Biochemist: The target is a ComEA family DNA-binding protein from Echinimonas agarilytica.

Target sequence: MSQPTIAAEPAPSETSVITNKVNINMANAEVIADLLYGIGLKKAEAIVNYRDAHGDFTSIDQLTEVKGVGSALVERNRNFIEI

Starting antibody Fv: VH: QVQLQESGPGLVKPSETLSLTCTVSGGSISSSNYAWGWIRQPPGKGLEWIGSILYSGSTDYNPSLKSRVTISVDTSKNQFSLKMNSMTAADTAVYYCAREFVQIDYDGLPLRRGFFDYWGQGTLVTVSS VL: QSALTQPPSVSGAPGQRVAISCTGSSAYSYLGAMLHWYQQLPRTAPKLLIYGNNQRPSGVPDRFSGSQSGTSASLVITGLQPEDEADYFCQSFSNNKKIGVFGTGTKVTVL

Predicted structure:
Amino acid sequence: MSQPTIAAEPAPSETSVITNKVNINMANAEVIADLLYGIGLKKAEAIVNYRDAHGDFTSIDQLTEVKGVGSALVERNRNFIEI
Amino acid sequence: QVQLQESGPGLVKPSETLSLTCTVSGGSISSSNYAWGWIRQPPGKGLEWIGSILYSGSTDYNPSLKSRVTISVDTSKNQFSLKMNSMTAADTAVYYCAREFVQIDYDGLPLRRGFFDYWGQGTLVTVSS
Amino acid sequence: QSALTQPPSVSGAPGQRVAISCTGSSAYSYLGAMLHWYQQLPRTAPKLLIYGNNQRPSGVPDRFSGSQSGTSASLVITGLQPEDEADYFCQSFSNNKKIGVFGTGTKVTVL
Repeated sequence: MSQPTIAAEPAPSETSVITNKVNINMANAEVIADLLYGIGLKKAEAIVNYRDAHGDFTSIDQLTEVKGVGSALVERNRNFIEI
Repeated sequence: QVQLQESGPGLVKPSETLSLTCTVSGGSISSSNYAWGWIRQPPGKGLEWIGSILYSGSTDYNPSLKSRVTISVDTSKNQFSLKMNSMTAADTAVYYCAREFVQIDYDGLPLRRGFFDYWGQGTLVTVSS
Repeated sequence: QSALTQPPSVSGAPGQRVAISCTGSSAYSYLGAMLHWYQQLPRTAPKLLIYGNNQRPSGVPDRFSGSQSGTSASLVITGLQPEDEADYFCQSFSNNKKIGVFGTGTKVTVL
């Protein structure tokens, strides 16, 4: 048997990544700020305020309509955002 | 296999400084996807994160302990260390070192902090007059 | 700062299902909060059991799983066995505040 114990197993860090995504329509500002790169609490609050005023985002690219959220920031986070 | 081993005194007098070292074997302390952490557990109690030193050399500390904690690394010995000043009886605990996985972006900045996948066996530190 | 709250204890007979909740501020209980789980057998160091809410390291039996339901996260043990009697901790790290947080811990007793 090649892997009999957890203590003997390689850490998942070399072959695994944390892949969980943020649901941008359901997460609150604190979760958004905590889990997305380059989005602090102020920008996260702006995202929540935008969806409260305009309804749920229908695409990830629609995030660029939020003040302070540019296309470069959206692209950097795209793999961690879901609708 | 990566292994971590704590070393240092088991008894510390009140007001003195705790100094512990963690020796890493079977892997490099310098890898960019890891931070190196200290966690403690008072007897019969829960786990408390003390702090971590990232691959970049930057440190993050538990705010409740920050004023008296220093974590450092010695890459030539593949070791990292904890110093904690002004010890009191409330600091009596088992002290663990652990490796933390850190998900980083292309620029090497921490994107998501992770989990502690390898732990030392722990060392009991008693603070007693 | 937000604590991660767990029930102090849960119990079950061999073969049964138990669940251990982990609840904090809304950031840690749903919608992308990342929780990791540790098993601590008596007088031993904690051992990583679940990472990223529901991913199992190699060697962890598939009767251990993570789940989320509404506003809470849980570690689930099915087919409870005597060797599962241990303490269990959830854990997260707040990237915004740069703070690691462990849950209050849950003792699992096998009846």

Structural biologist: All the structures and binding effects we discuss are computed predictions, not measurements.

Biochemist: Numbering each chain sequentially, round one tries heavy Y34F and light L31F. What happens?

Structural biologist: These sit in CDR-H1 and CDR-L1, but the starting antibody has no reliable placement on the target, so their contacts are unknown. The variant scores level with it and is also poorly placed. The start remains the working design.

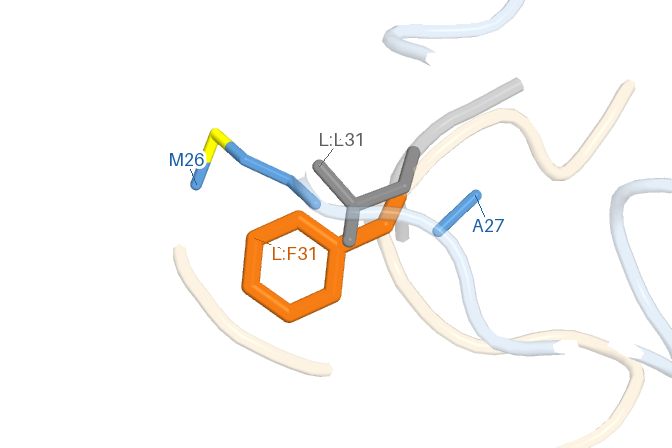
Light L31F, with the old side chain gray, the new one orange, and target M26 and A27 blue. Each close-up shows one of several predicted models, with close polar atoms joined by dashes; some don't hold up in repeat predictions, and the text doesn't count them.

Biochemist: What about heavy D107E/F115T, both in CDR-H3?

Structural biologist: Again, the old contacts are unknown. The pair is expected to enhance affinity and becomes the working design. A defined pose emerges, with heavy E107 forming a salt bridge to target R76 and heavy T115 resting against target T15. A longer acid may reach better, or a small polar residue may suit that polar loop, but this round cannot separate the two.

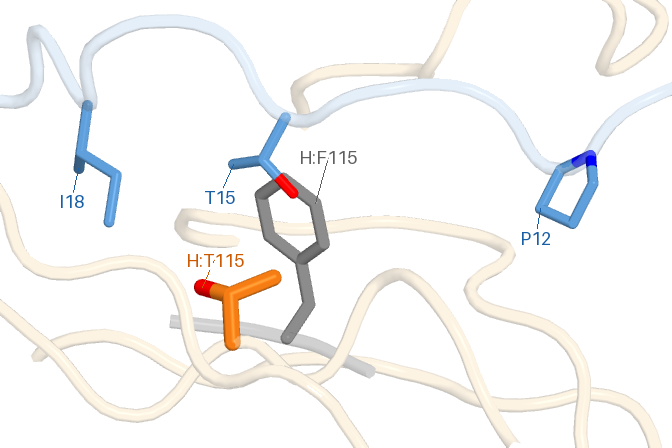
Heavy F115T with target P12, T15 and I18.

Biochemist: Next come heavy R112Y and light N96S. What do they replace?

Structural biologist: Heavy R112, in CDR-H3, hydrogen-bonds to the target backbone at I18, N20 and L35 and lies against target I18 and F80. Light N96, in CDR-L3, contacts target A33 and bonds through its backbone to target D34. The variant scores far below the working design and is dropped. No dependable pose remains, plausibly because tyrosine cannot reproduce arginine's spread of hydrogen-bond donors, though the light mutation may contribute.

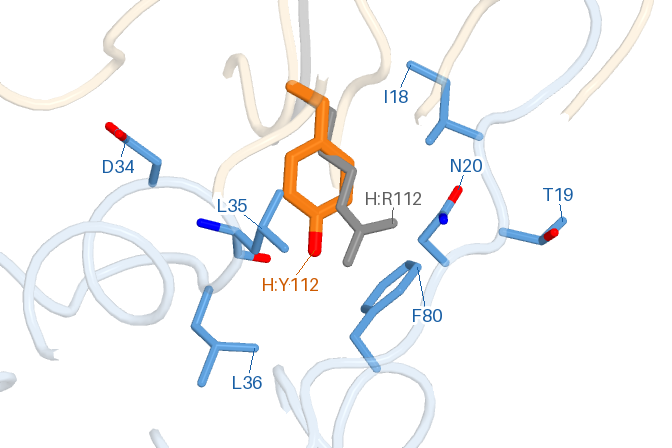
Heavy R112Y overlaid on the earlier pose, with target I18, N20, L35 and F80.

Biochemist: And light L31F/P57L?

Structural biologist: Light L31 grazes target V31, while light P57, in CDR-L2, rests on target S13. Predicted affinity hardly changes, so neither is kept. The phenylalanine reaches target M26 and the new leucine finds no lasting partner, so a gain may offset a loss.

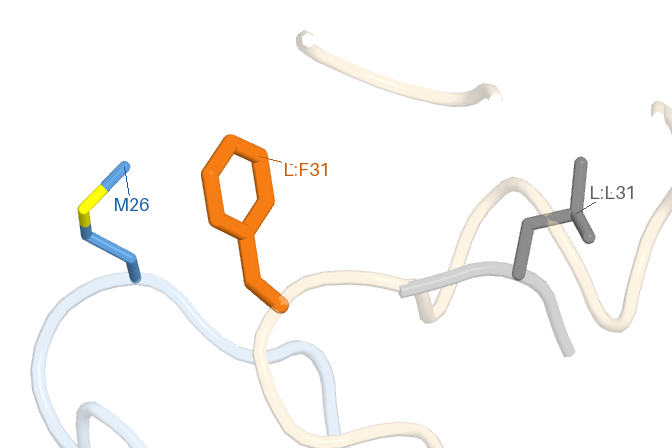
Light L31F beside target M26, with the old binder overlaid on the new pose.

Biochemist: How do heavy F101Y and light Y28N fare?

Structural biologist: Heavy F101, in CDR-H3, lies against target T15, and light Y28, in CDR-L1, brushes target E30. The variant scores about even with the working design, which stays. Both contacts persist, suggesting that either aromatic ring serves at heavy 101.

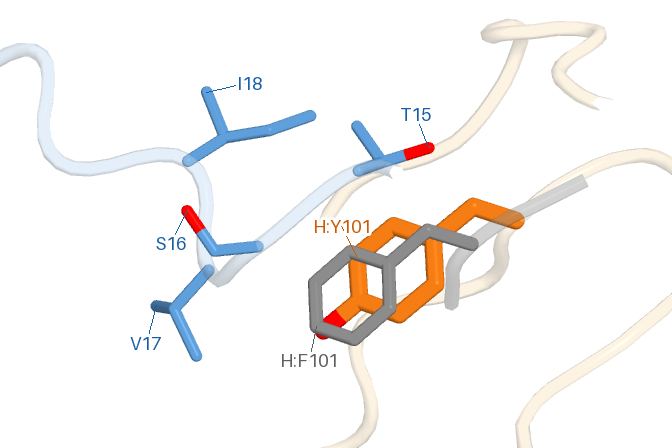
Heavy F101Y with target T15 through I18.

Biochemist: Round six is heavy L109I/T115F.

Structural biologist: Heavy L109, in CDR-H3, meets target Y37, and heavy T115 meets target T15. This is expected to be a weaker binder and is set aside. Its placement is uncertain. The restored phenylalanine may be too bulky beside the target loop, although its effect is not isolated.

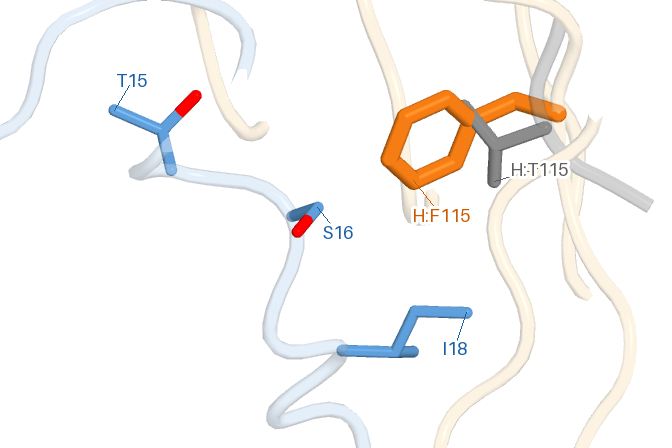
Heavy T115F with target T15, S16 and I18.

Biochemist: What if the pair is heavy Q103D/T115F?

Structural biologist: Heavy Q103, also in CDR-H3, lies along target V17 and I18 and hydrogen-bonds to the latter's backbone, while heavy T115 touches target T15. The pair is expected to reduce affinity sharply and is discarded. There is no clear pose to inspect, but aspartate is shorter than glutamine and would bring charge to hydrophobic neighbors, perhaps compounding any crowding from phenylalanine.

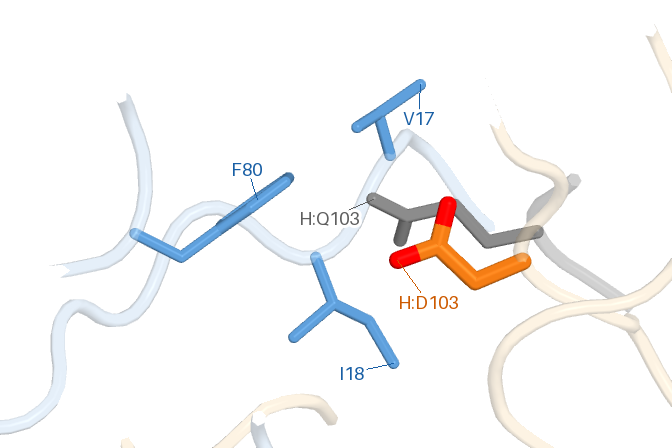
Heavy Q103D overlaid on the earlier pose, with target V17, I18 and F80.

Biochemist: What does light A33R/P57K do?

Structural biologist: Light A33, in CDR-L1, skims target V31 and L35, and light P57 contacts target S13. The variant scores far below the working design, which stands. The pose becomes unreliable. I suspect a long, charged arginine fits poorly against that hydrophobic helix surface, though the lysine could also matter.

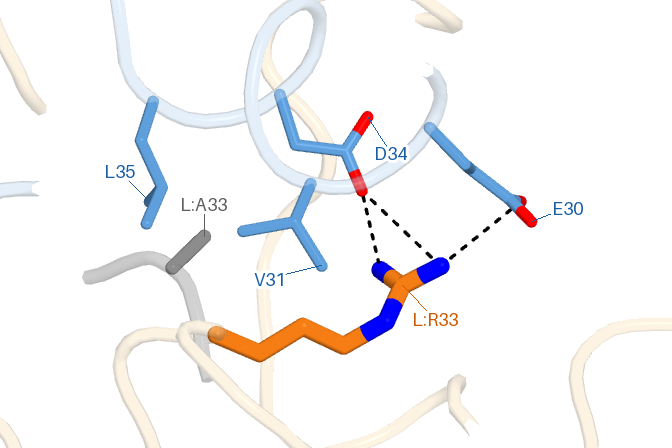
Light A33R with target E30, V31, D34 and L35.

Biochemist: Then heavy D105E with light S58A?

Structural biologist: Heavy D105, in CDR-H3, only just reaches target Y37, as light S58, in CDR-L2, does target S13. Expected affinity is similar, and neither is adopted. Both faint contacts disappear. Elsewhere, hydrogen bonds form between light N95 and target D34 while others to target S16 and N20 are lost, possibly balancing out.

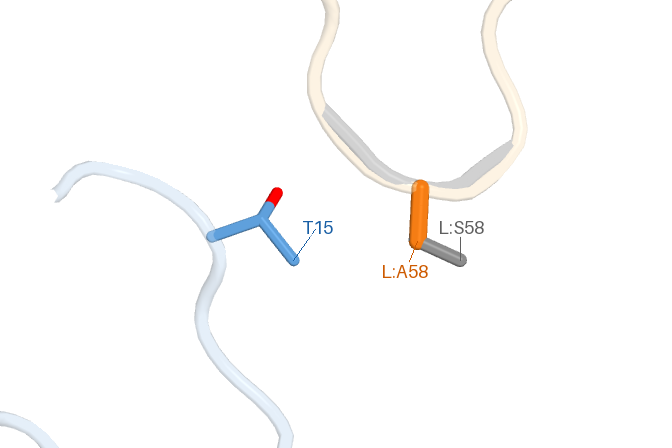
Light S58A near target T15, with the old binder overlaid on the new pose.

Biochemist: Round ten brings heavy Q103Y/R112H.

Structural biologist: Both original residues hydrogen-bond to the target backbone, and together they cover target V17, I18 and F80. This is expected to be a much weaker binder and is not kept. It has no trustworthy pose. Rigid rings probably cannot place donors where the flexible glutamine and arginine do, but each mutation's share is unknown.

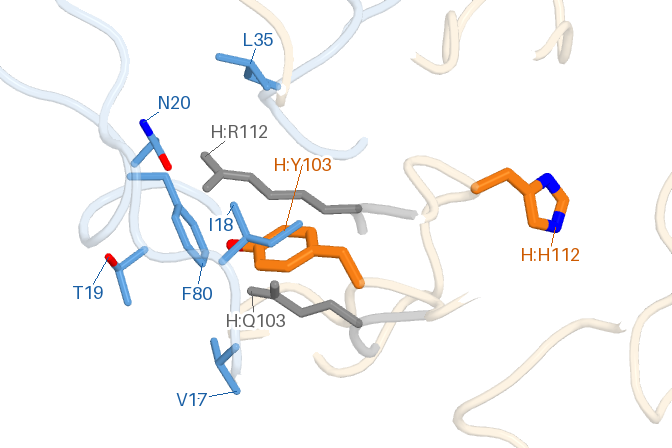
Heavy Q103Y/R112H overlaid on the earlier pose, with target V17, I18, N20, L35 and F80.

Biochemist: And light Y30L/Y51H?

Structural biologist: Light Y30, in CDR-L1, has no consistent contact. Light Y51, a framework residue, lies across target T15, S16 and I18 and hydrogen-bonds to that serine's side chain and backbone. The variant scores below the working design and is dropped. With its pose unresolved, I can only infer that the smaller histidine fails to cover the same stretch.

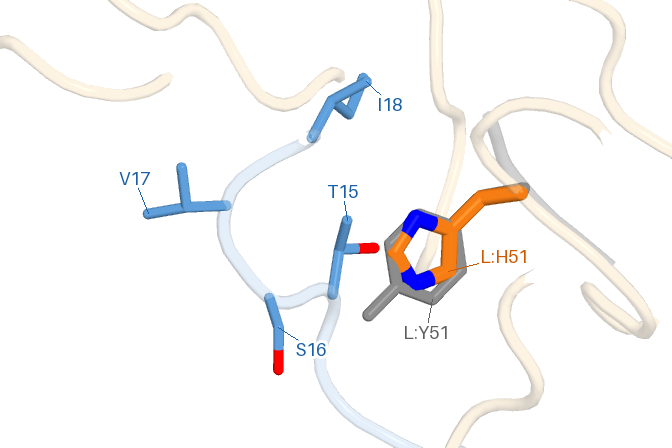
Light Y51H overlaid on the earlier pose, with target T15 through I18.

Biochemist: What about heavy F101P with light S94Y?

Structural biologist: Heavy F101 rests on target T15, and light S94, in CDR-L3, hydrogen-bonds to target D34. Together the mutations are expected to reduce affinity greatly, so both are left behind. No convincing placement survives. Proline could distort CDR-H3, and tyrosine may be too large to preserve serine's bond.

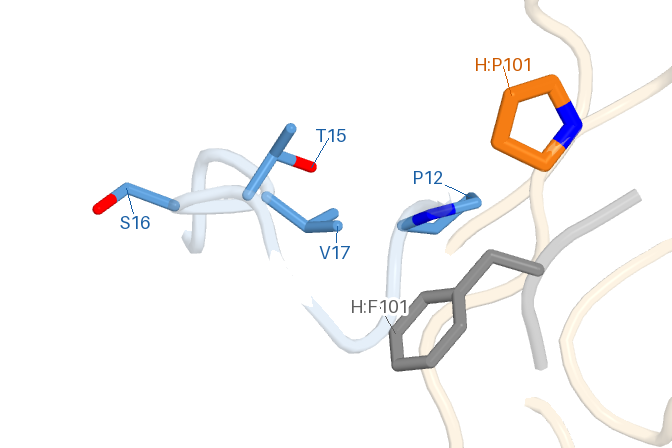
Heavy F101P with target P12, T15, S16 and V17.

Biochemist: Next are heavy D60N and light Q55N.

Structural biologist: Heavy D60, in CDR-H2, has no stable target partner, while light Q55, in CDR-L2, hydrogen-bonds to the backbone of target V17 and T19. The variant scores far above the working design and replaces it. The pose shifts, leaving light N55 just brushing target N20. Light Y30 now meets target E30, and light N95 gains backbone hydrogen bonds with target D34, while heavy R112 loses its bond to target N20 and light N96 leaves target A33. The shorter amide may let the antibody settle differently, or removing a negative charge may help. The contacts alone do not explain so large a gain.

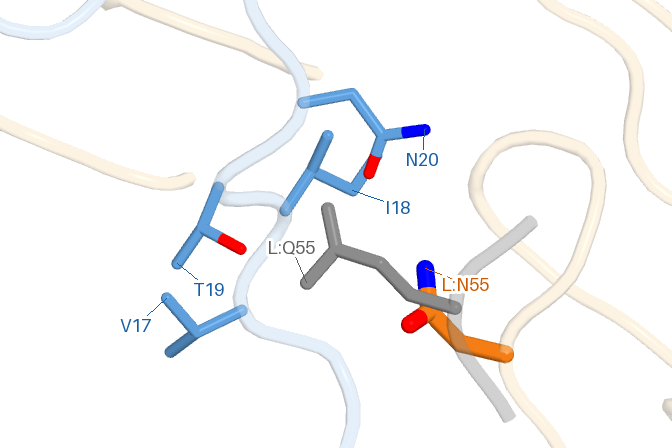
Light Q55N with target V17 through N20.

Biochemist: From there, what do heavy L109I and light G32V do?

Structural biologist: Heavy L109 now only grazes target Y37 and R76, and light G32, in CDR-L1, makes no persistent contact. This is expected to be a stronger binder and becomes the working design. The pose moves again, with heavy I109 against target Y37 and heavy T115 against target S16. Isoleucine's branching may fit the ring better, although light V32, still without a partner, could stiffen its loop. This also points toward heavy T115F as the trouble in round six.

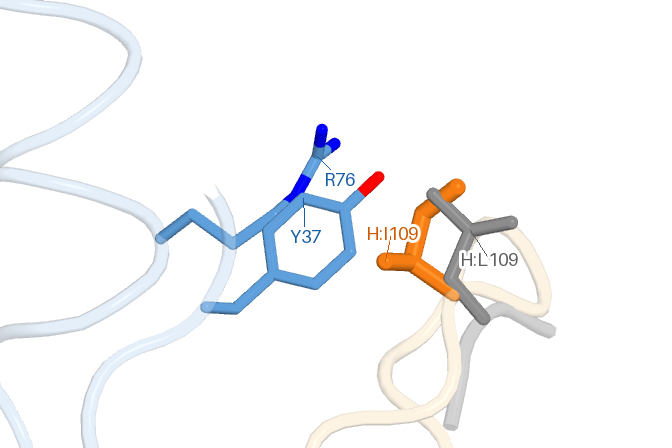
Heavy L109I with target Y37 and R76.

Biochemist: How about heavy I104L/Y118D?

Structural biologist: Both lie in CDR-H3 without steadily touching the target. The variant scores alongside the working design and is not adopted. Neither replacement engages the target, which probably explains the tolerance.

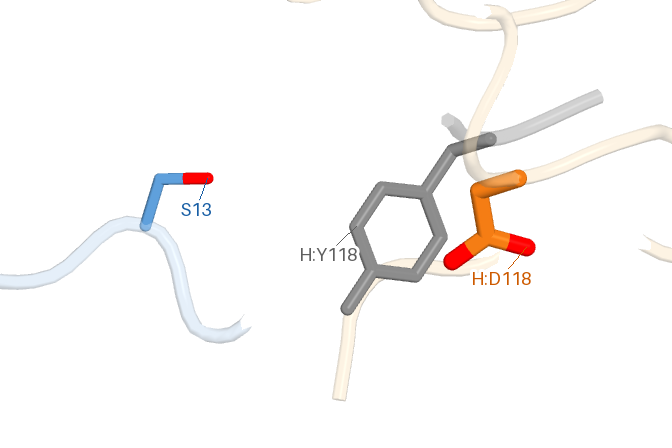
Heavy Y118D with target S13.

Biochemist: And heavy Q103S/T115I?

Structural biologist: Heavy Q103 contacts target V17 and bonds to the backbone of target I18, while heavy T115 sits against target S16. The pair is expected to reduce affinity and is rejected. In a shifted pose, the serine merely skims target I18, without the hydrogen bond, and the isoleucine also moves onto that residue. Light M34 and Y51 lose their packing against target I18 and S16, respectively. New contacts elsewhere apparently do not compensate, and either mutation could be responsible.

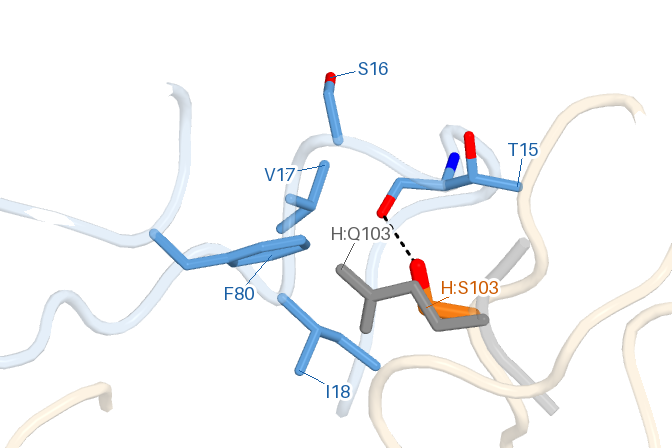
Heavy Q103S with target T15 through I18 and F80.

Biochemist: What happens with heavy S32G/I104L?

Structural biologist: Neither heavy S32, in CDR-H1, nor heavy I104 has a regular target contact. Predicted affinity is essentially unchanged, so the working design stays. The replacements remain unengaged, and small contact changes around target P12 and S16 seem to cancel.

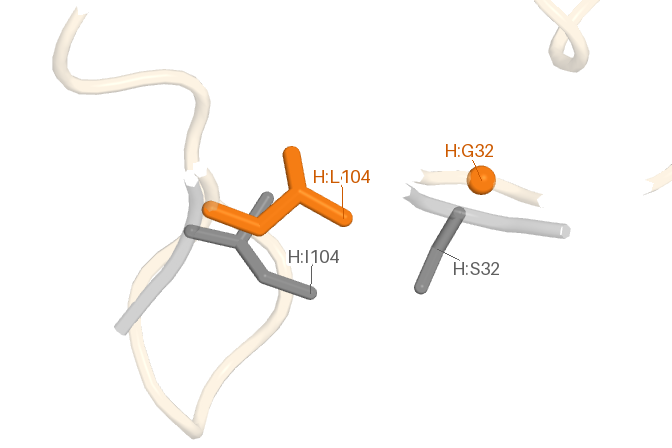
Heavy S32G/I104L, with no target residue close enough to draw.

Biochemist: And heavy S58T/E107D?

Structural biologist: Heavy S58, in CDR-H2, lacks a steady partner, and heavy E107 pairs with target R76. The variant scores on a par with the working design, which is retained. The threonine stays unengaged and aspartate keeps the salt bridge, so charge seems to matter more than length. That hints that heavy F115T drove round two, although the background has since changed.

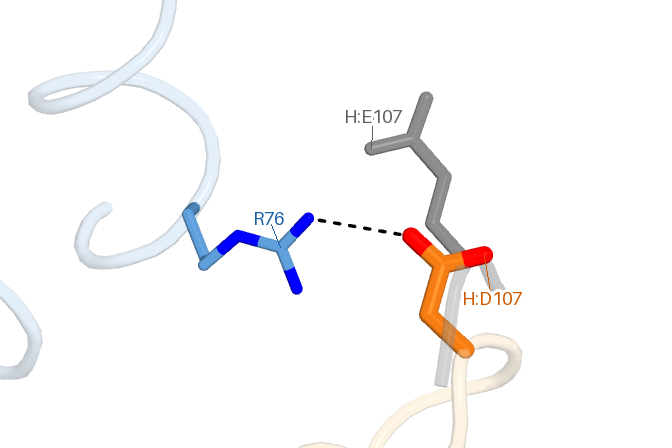
Heavy E107D with target R76.

Biochemist: Which design comes out best overall?

Structural biologist: The one from round fourteen, carrying heavy D60N/D107E/L109I/F115T and light G32V/Q55N. It is expected to be a far stronger binder than the start, with a confidently modelled interface.

Its sequence: VH: QVQLQESGPGLVKPSETLSLTCTVSGGSISSSNYAWGWIRQPPGKGLEWIGSILYSGSTNYNPSLKSRVTISVDTSKNQFSLKMNSMTAADTAVYYCAREFVQIDYEGIPLRRGTFDYWGQGTLVTVSS VL: QSALTQPPSVSGAPGQRVAISCTGSSAYSYLVAMLHWYQQLPRTAPKLLIYGNNNRPSGVPDRFSGSQSGTSASLVITGLQPEDEADYFCQSFSNNKKIGVFGTGTKVTVL

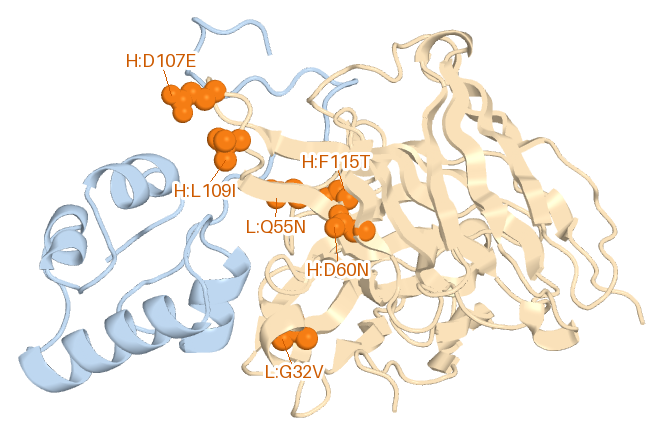
The final complex, with the target pale blue, the binder pale orange, and side chains that differ from the start as orange spheres.

Biochemist: So what does this target want from a binder?

Structural biologist: The predictions favor a CDR-H3 that combines hydrophobic packing with hydrogen bonds to the target backbone. That means an aromatic at heavy 101 against target S16 and V17, glutamine at heavy 103 bonding to target I18, and arginine at heavy 112 covering target I18 and F80 while bonding to target L35. Acids at heavy 105 and 107 meet target R76, aliphatic residues at heavy 109 and 111 cover target Y37, and a small threonine suits heavy 115.

On the light chain, they favor Y51 along the target loop at T15 and S16, M34 against target I18 and L35, and Y30 and a small A33 beside target V31. Light S94, N95 and N96 supply hydrogen bonds around target D34. Asparagines at light 55 and heavy 60 are favored as a pair.

Because mutations come in pairs, the cautions are inferences: avoid rings at heavy 103 and 112, shortening heavy 103, proline at heavy 101, larger hydrophobic residues at heavy 115, bulk at light 33 or 94, and histidine at light 51.